The target is a bacterial cobalamin adenosyltransferase, possibly a single domain of the full protein.

Target sequence: MVTLADARRVIAAAEQKAGEIGQPMNIAVADAGGNLVAHVRMDGAWMGSVDISIKKAWTSRAFDIATKDLAPLSQPGKDFFGIHASNDGRVMIFAGGIPLKRDGQVVGAIGVSGGSGKQDHEVAEAGAKAF

Starting minibinder sequence: SKLSKKEIKEIQKDAREEMEEFRKYMEADVKAGYLATLDNYLAYLDDMIMNAKSQYKKGRYSKEFLEGMEEDYKEIRKIILEAKANQ

Predicted starting complex, target first:
């Protein structure tokens, strides 16, 4: 189970990485049900990225995959073709979402938005490593 | 502190490639008629332009690079809105 303490630890590590790269972020942590546990908007992060970060965490948990990998898999002829049209368009196919794993099982996810896709993934990775 | 000229060039290259990739996936969805995704594309596009403006204010993008990103933003946004209006 992803606890609030887990979420705060994950978010703190992500915030540290965001600070190191000089890019303010929105950072969200979701539990096994895809429900929001915690979110922070760093000073200077755009408010429009709040919802995006939450949807990236949700998406990563819903499909148990890093969101950066969904775009190529969602193309015609691929296993996830059309997936990003599902769930009332809530699915985010761009980088920044990463599953949180414990004992080989996905139990939640982090979602990061506010920079480039590469920056979002890098910050999410730092947070996930602290889980 | 301040990024090197090489690092600035790499950040701008990454942003250009991301916009190109975004457009590719957005246009594929438009051709396929995936209307539910278009609001998500608009939100993500707005996020990209706000990031570009932030990078410009930090001295990481030239004015010319930001203007190019703004041109892409306008063009892509027009495509999305036209697709929404046709359905």
């Amino acid at each position: 189970m992803v606890t609030l303490a887990d979420a705060r630890r994950v978010i703190a590590a992500a915030e540290q990485k965001a600070g190191e790269i000089g890019q303010p972020m929105n950072i969200a942590v979701a539990d096994a049900g895809g429900n929001l546990v915690a979110h922070v908007r760093m000073d200077g992060a755009w408010m429009g990225s709040v919802d995006i970060s939450i949807k990236k965490a949700w998406t990563s948990r819903a499909f148990d995959i890093a969101t950066k990998d969904l775009a190529p898999l969602s193309q015609p002829g691929k296993d996830f073709f059309g997936i990003h049209a599902s769930n009332d368009g809530r699915v985010m196919i761009f980088a920044g979402g990463i599953p949180l794993k414990r004992d080989g099982q996905v139990v939640g996810a982090i979602g990061v938005s506010g920079g480039s896709g590469k920056q979002d993934h890098e910050v999410a990775e730092a947070g996930a490593k602290a889980f | 502190s301040k990024l090197s000229k090489k690092e600035i060039k790499e950040i701008q290259k990454d942003a250009r490639e991301e916009m190109e990739e975004f457009r590719k996936y957005m246009e594929a969805d438009v051709k396929a008629g995936y209307l539910a995704t278009l609001d998500n594309y608009l939100a993500y596009l707005d996020d990209m332009i706000m990031n570009a403006k932030s990078q410009y204010k930090k001295g990481r993008y030239s004015k010319e690079f930001l203007e190019g990103m703004e041109e892409d933003y306008k063009e892509i946004r027009k495509i999305i809105l036209e697709a929404k209006a046709n359905q």

Everything here, structures and outcomes alike, comes from computation: none of these binders has been made or tested, and every effect on binding is a prediction.

The starting design is the first incumbent, and the first candidate puts lysine in place of Ala36. This binder residue sits in the loop between the first two helices, where the alanine only brushes the target's Ala85, Asp88 and Gly89. The modelled interface improves, and the candidate becomes the incumbent. Lys36 itself makes only slight contact with Ala85, while elsewhere the binder's Ala28 now rests against Pro76 and its Arg60 hydrogen-bonds to Gln23. The contacts explain little of the gain; a positive charge near the target's acidic Asp88 may help.

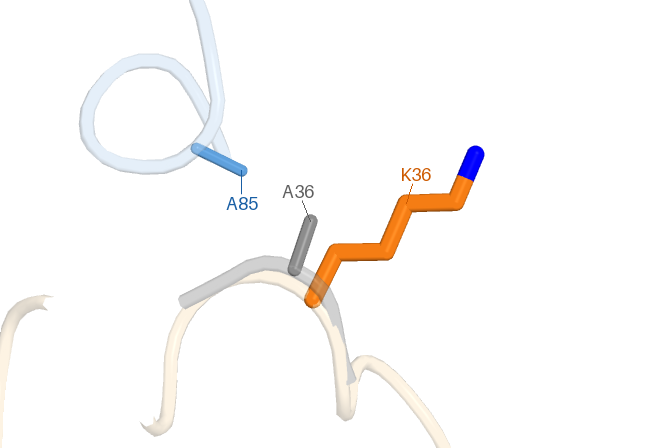
Lysine in place of Ala36, with the old side chain in gray, the new one in orange and the target's Ala85 in blue; the old binder is laid onto the new pose. Here and below, any dashes link polar atoms that lie close in one sampled model; the discussion ignores those that don't recur across predictions.

Next come three edits together: phenylalanine in place of Leu3, aspartate in place of Glu10 and aspartate in place of Asn40. Leu3 grazes the target's Ile21, and Glu10 grazes Lys118. Asn40, on the second helix, does more: its side chain hydrogen-bonds to the backbone of His84, Gly89 and Val91. The candidate is predicted to bind far worse, so the incumbent stays. The binder shifts on the target, and Asp40 forms a salt bridge with Lys55 in place of those backbone hydrogen bonds. That exchange may be a poor one, but the three edits cannot be separated.

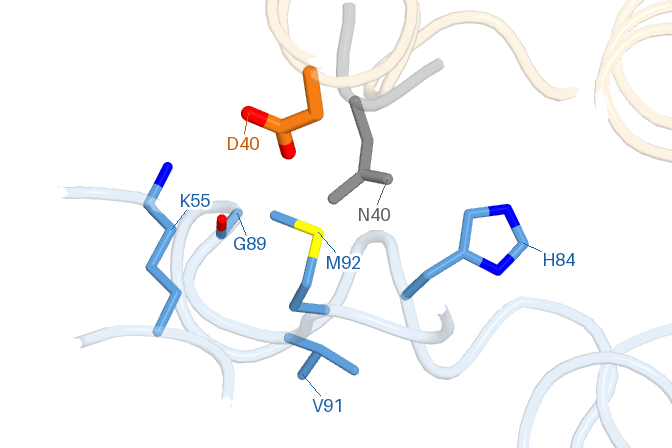
Aspartate in place of Asn40, with the target's Lys55, His84, Gly89, Val91 and Met92.

A single edit follows, valine in place of Asp29. The aspartate, on the binder's first helix, hydrogen-bonds to the target's His84. Without it, binding is predicted to weaken greatly, and the edit is not kept. Val29 lies against Phe81 and His84, and the binder's Tyr25 swings its contacts from Ala71 and Gln75 to the same pair. Valine cannot replace the lost hydrogen bond, which may be part of the cost in this setting, although the new apolar contacts look reasonable.

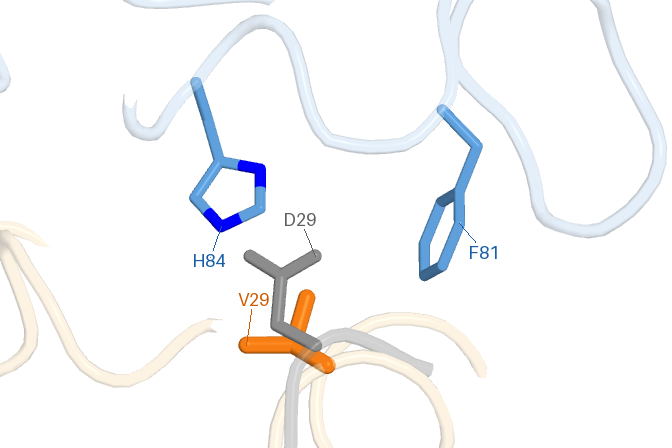
Valine in place of Asp29, with the target's Phe81 and His84; the old binder is laid onto the new pose.

Another candidate combines glutamine in place of Ala32, asparagine in place of Tyr34 and tryptophan in place of Tyr44. In the incumbent, Ala32 meets the target's Pro76, Tyr34 meets Phe81 and Tyr44 meets Phe94, all largely apolar contacts. The modelled interface deteriorates badly, and the incumbent is unchanged. The model no longer places the binder with any confidence, so the new contacts cannot be read. Two of the edits put polar side chains against apolar surface, a plausible but unproven cause.

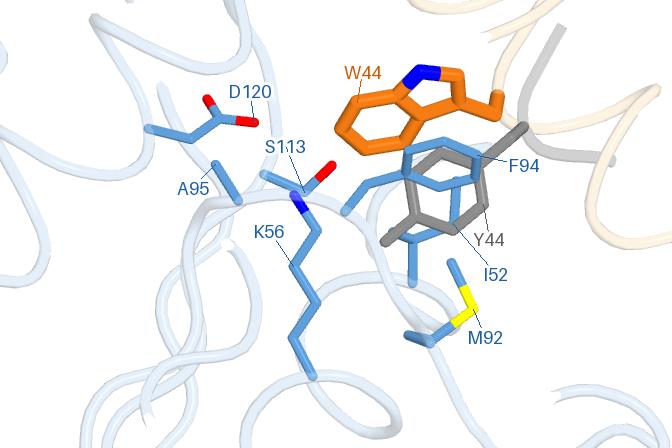
Tryptophan in place of Tyr44, with the target's Ile52, Lys56, Met92, Phe94, Ala95, Ser113 and Asp120.

Valine in place of Asp29 now returns, joined by glycine in place of Thr37 and isoleucine in place of Lys84. Asp29 still hydrogen-bonds to the target's His84, Thr37 lies against His84 and Ala85, and Lys84, on the third helix, has no steady contact with the target. This candidate is predicted to bind far better and becomes the incumbent, carrying all three edits. The binder shifts: Val29 rests on Phe81 and His84, Gly37 only skims Gly89, and Tyr25 reaches Phe81 and Ile93 while hydrogen-bonding to His84. Since valine alone fares badly, its value seems to depend on its companions, but which one matters is unresolved.

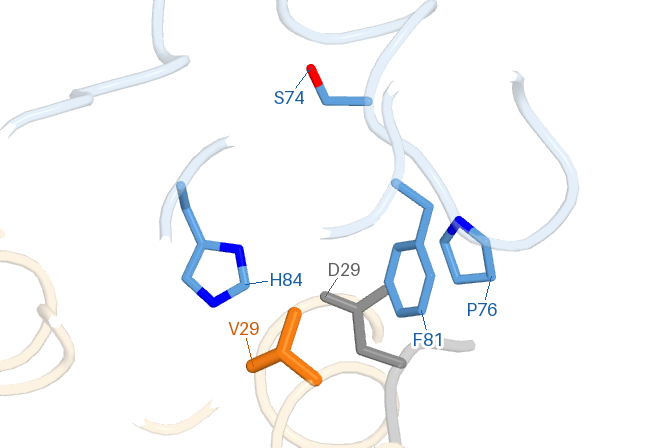
Valine in place of Asp29, with the target's Ser74, Pro76, Phe81 and His84.

The following candidate carries phenylalanine in place of Ala32, leucine in place of Lys36 and isoleucine in place of Tyr44. Ala32 touches the target's Phe81. Lys36 lies along Ala85 and Asp88 and forms a salt bridge with Asp88, while Tyr44 covers Ile52, Met92 and Phe94. Binding is predicted to weaken greatly, and none of the edits is carried forward. Phe32 still meets Phe81, Leu36 keeps its packing but not the salt bridge, and Ile44 loses Met92. An uncharged side chain facing Asp88 is one likely loss, though the blame cannot be divided.

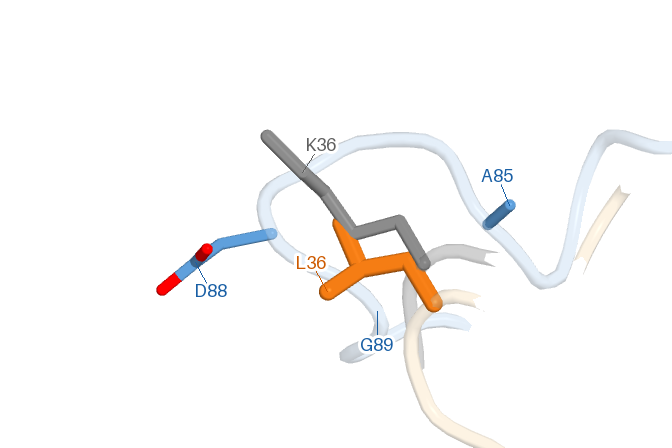
Leucine in place of Lys36, with the target's Ala85, Asp88 and Gly89.

Attention moves to the middle of the second helix, with methionine in place of Tyr41. The tyrosine lies against the target's His84, Met92, Ile93 and Phe94, and its side chain hydrogen-bonds to the backbone of Val91 and Ile93. The candidate is predicted to bind worse, so Tyr41 remains. Met41 keeps only His84 and Phe94, and at a distance the binder's Asp14 loses its salt bridge with Lys118. Methionine is apolar and has no hydroxyl, which probably explains the missing backbone hydrogen bonds.

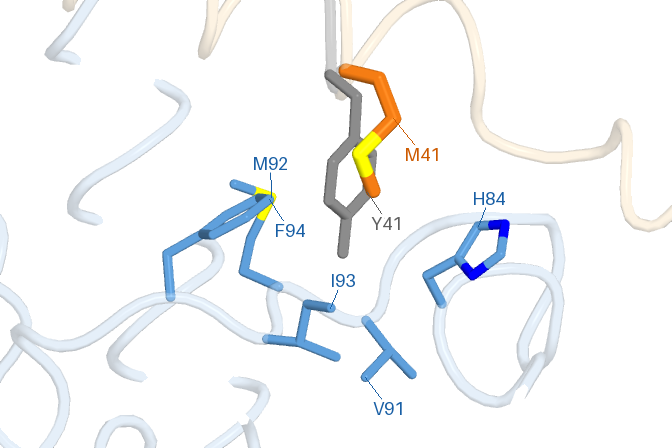
Methionine in place of Tyr41, with the target's His84, Val91, Met92, Ile93 and Phe94.

Proline in place of Glu18 is the next edit. Glu18, on the first helix, touches the target's Ser116 and hydrogen-bonds through its side chain to the backbone of Gly117. The modelled interface deteriorates greatly, and the incumbent holds. Pro18 makes no steady contact with the target, and Asp14 no longer rests on Lys118. Proline offers no side-chain hydrogen bond and generally disrupts helices, so either effect could contribute.

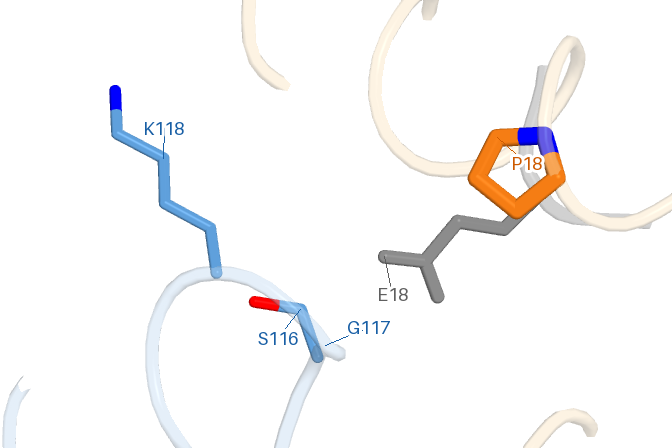
Proline in place of Glu18, with the target's Ser116, Gly117 and Lys118.

Further along the second helix, a candidate has methionine in place of Gln55, whose side chain hydrogen-bonds to the target's Gln23. Predicted binding is essentially unchanged, and the incumbent stays. Met55 merely grazes Gln23, which suggests that the original hydrogen bond contributes little.

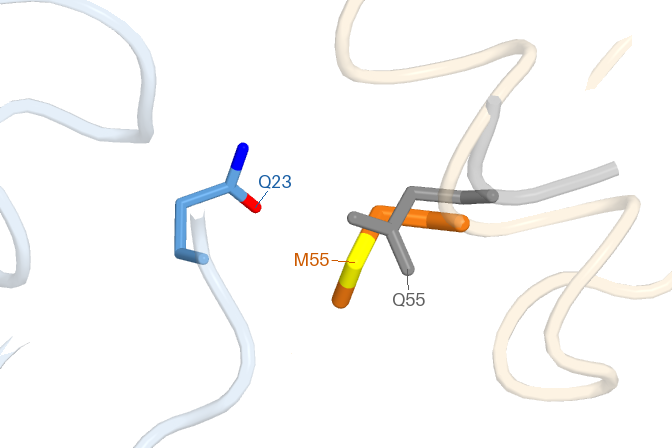
Methionine in place of Gln55, with the target's Gln23.

Three neighboring positions then change at once: histidine in place of Gly37, aspartate in place of Asn40 and glutamine in place of Tyr41. Gly37 skims the target's Gly89, Asn40 lies on Lys55 and hydrogen-bonds to the backbone of Gly89, and Tyr41 makes the broad contacts already described. This candidate is predicted to bind worse and is set aside. His37 gains contact with Ala85, Asp88 and Gly89, and Asp40 forms a salt bridge with Lys55 but sits near the like-charged Asp51. Gln41 retains only His84. The lost tyrosine contacts probably weigh against the new ones, though the edits are not isolated.

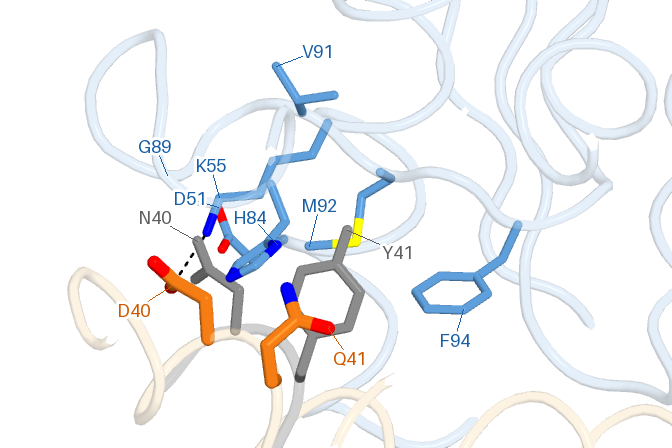
Glutamine in place of Tyr41 and aspartate in place of Asn40, with the target's Asp51, Lys55, His84, Gly89, Val91, Met92 and Phe94.

Arginine in place of Glu20 reverses a charge on the first helix, at a residue with no steady contact with the target. The prediction does not move appreciably, and Glu20 is retained. Arg20 finds no steady partner either, so the charge seems to matter little here.

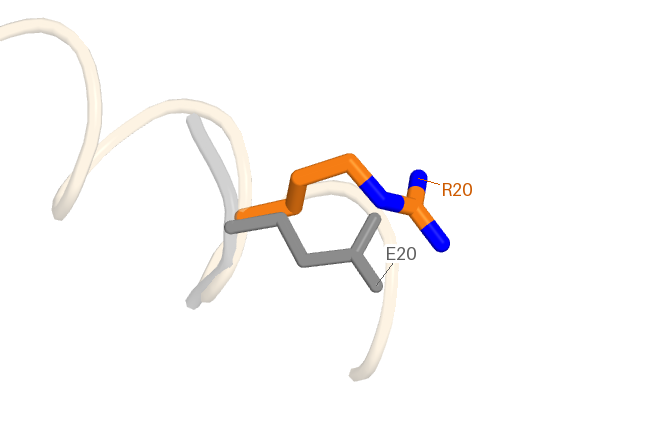
Arginine in place of Glu20, with no target residue close enough to be drawn.

On the same helix, glutamate in place of Asp14 tests a longer acid. The aspartate rests on the target's Lys118 and forms a salt bridge with it. The candidate is predicted to bind about as well as the incumbent, which is kept. Glu14 preserves the salt bridge but not the packing, and the shared negative charge probably accounts for the tie.

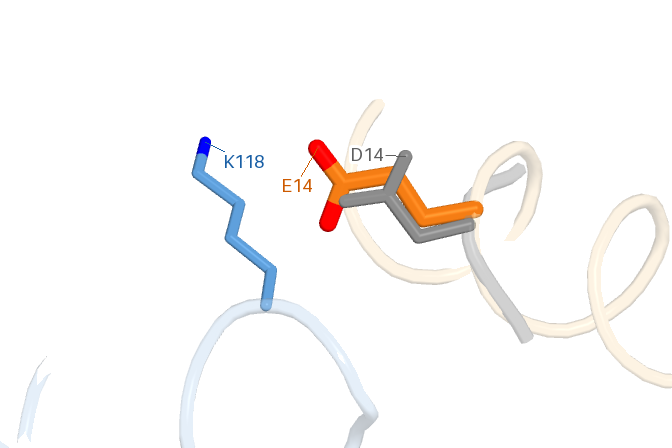
Glutamate in place of Asp14, with the target's Lys118.

A further candidate has leucine in place of Phe22, methionine in place of Leu38 and methionine in place of Gln55. Phe22 lies against the target's Phe94, Leu38 grazes His84, and Gln55 hydrogen-bonds to Gln23. Binding is predicted to weaken greatly, and the incumbent survives. Leu22 still touches Phe94 and Met38 still grazes His84, while Met55 loses Gln23. Because methionine at position 55 alone changes little, the loss more likely involves the other edits, perhaps the missing aromatic ring at position 22.

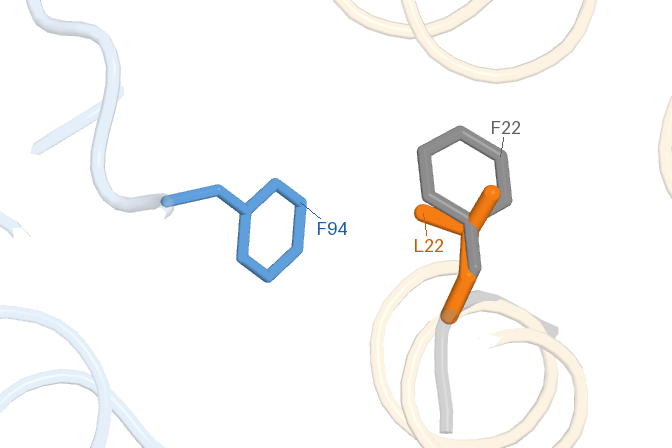
Leucine in place of Phe22, with the target's Phe94.

The second helix changes again, with serine in place of Asp47, alanine in place of Met50 and leucine in place of Ala52. Asp47 hydrogen-bonds to the target's Ser49, Met50 lies on Trp46, and Ala52 has no steady contact. Taken together, the edits leave predicted binding much as it was, and they are not carried forward. Ser47 keeps the hydrogen bond and also meets Trp46, Ala50 still reaches Trp46, and Leu52 touches nothing steadily. The preserved contacts fit the result.

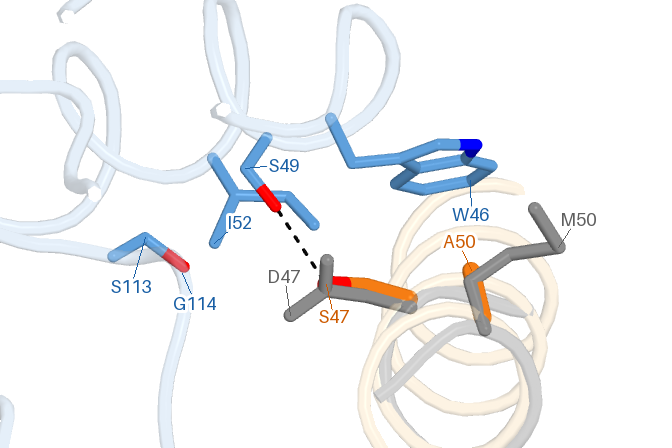
Serine in place of Asp47 and alanine in place of Met50, with the target's Trp46, Ser49, Ile52, Ser113 and Gly114.

Position 41 is revisited with histidine in place of Tyr41, the residue that spans the target's His84 to Phe94 and hydrogen-bonds to the backbone of Val91 and Ile93. The candidate is predicted to bind far worse, leaving the incumbent in place. His41 still lies against His84 and Phe94 but loses Met92, Ile93 and both backbone hydrogen bonds. An aromatic ring alone therefore seems insufficient; the hydroxyl and larger size of tyrosine probably matter too.

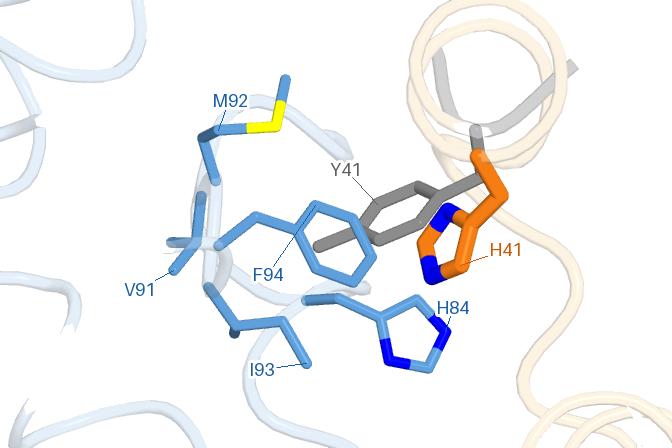
Histidine in place of Tyr41, with the target's His84, Val91, Met92, Ile93 and Phe94.

One more edit on the second helix places leucine in place of Asn51. The asparagine makes only light contact with the target's Gln23, Trp46, Gly114, Gly115 and Ser116. The modelled interface improves, and this candidate takes over as the incumbent. Leu51 settles firmly against Trp46, Gly115 and Ser116, and the binder's Ser54 also meets Trp46, while Gln55 loses its hydrogen bond to Gln23. An apolar side chain probably suits the face of Trp46 better than a polar amide.

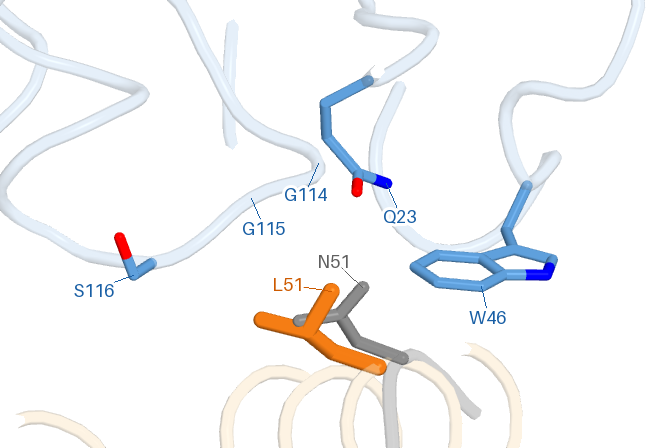
Leucine in place of Asn51, with the target's Gln23, Trp46, Gly114, Gly115 and Ser116.

That last candidate is the overall best, predicted to bind far better than the starting design. It carries Val29, Lys36, Gly37, Leu51 and Ile84.

Final binder sequence: SKLSKKEIKEIQKDAREEMEEFRKYMEAVVKAGYLKGLDNYLAYLDDMIMLAKSQYKKGRYSKEFLEGMEEDYKEIRKIILEAIANQ

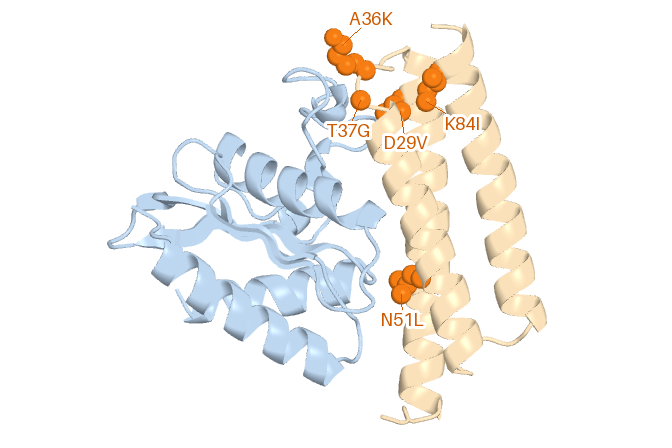
The whole final complex, with the target in pale blue, the binder in pale orange and the side chains that differ from the start as orange spheres.

What the predictions favor is a binder that lays aromatic and apolar side chains over the target's Phe81, His84, Met92 and Phe94, with polar groups at chosen points. Tyrosine at position 41 has the clearest support: methionine and histidine each weaken the prediction alone, and both lose the hydrogen bonds to the backbone of Val91 and Ile93. Phe22 and Tyr44 also appear worth keeping against Phe94, but their replacements were tried only in combinations. Leucine at position 51 is favored on its own, as an apolar partner for Trp46.

Near the target's Asp88, lysine at position 36 is favored. At the other end of the site, Lys118 accepts either acid at position 14, and Glu18 should not become proline. Asn40 is best left alone, since aspartate there appears only in losing combinations despite its salt bridge with Lys55. Valine at position 29 is favored only alongside Gly37 and Ile84; alone, in the earlier setting, it is strongly disfavored.

Positions 20 and 55 look tolerant of the single edits tried, and positions 47, 50 and 52 of their combined edits. The things to avoid are giving up Tyr41's backbone hydrogen bonds, breaking the first helix at Glu18 and, more tentatively, putting polar side chains where Ala32 and Tyr34 meet Pro76 and Phe81.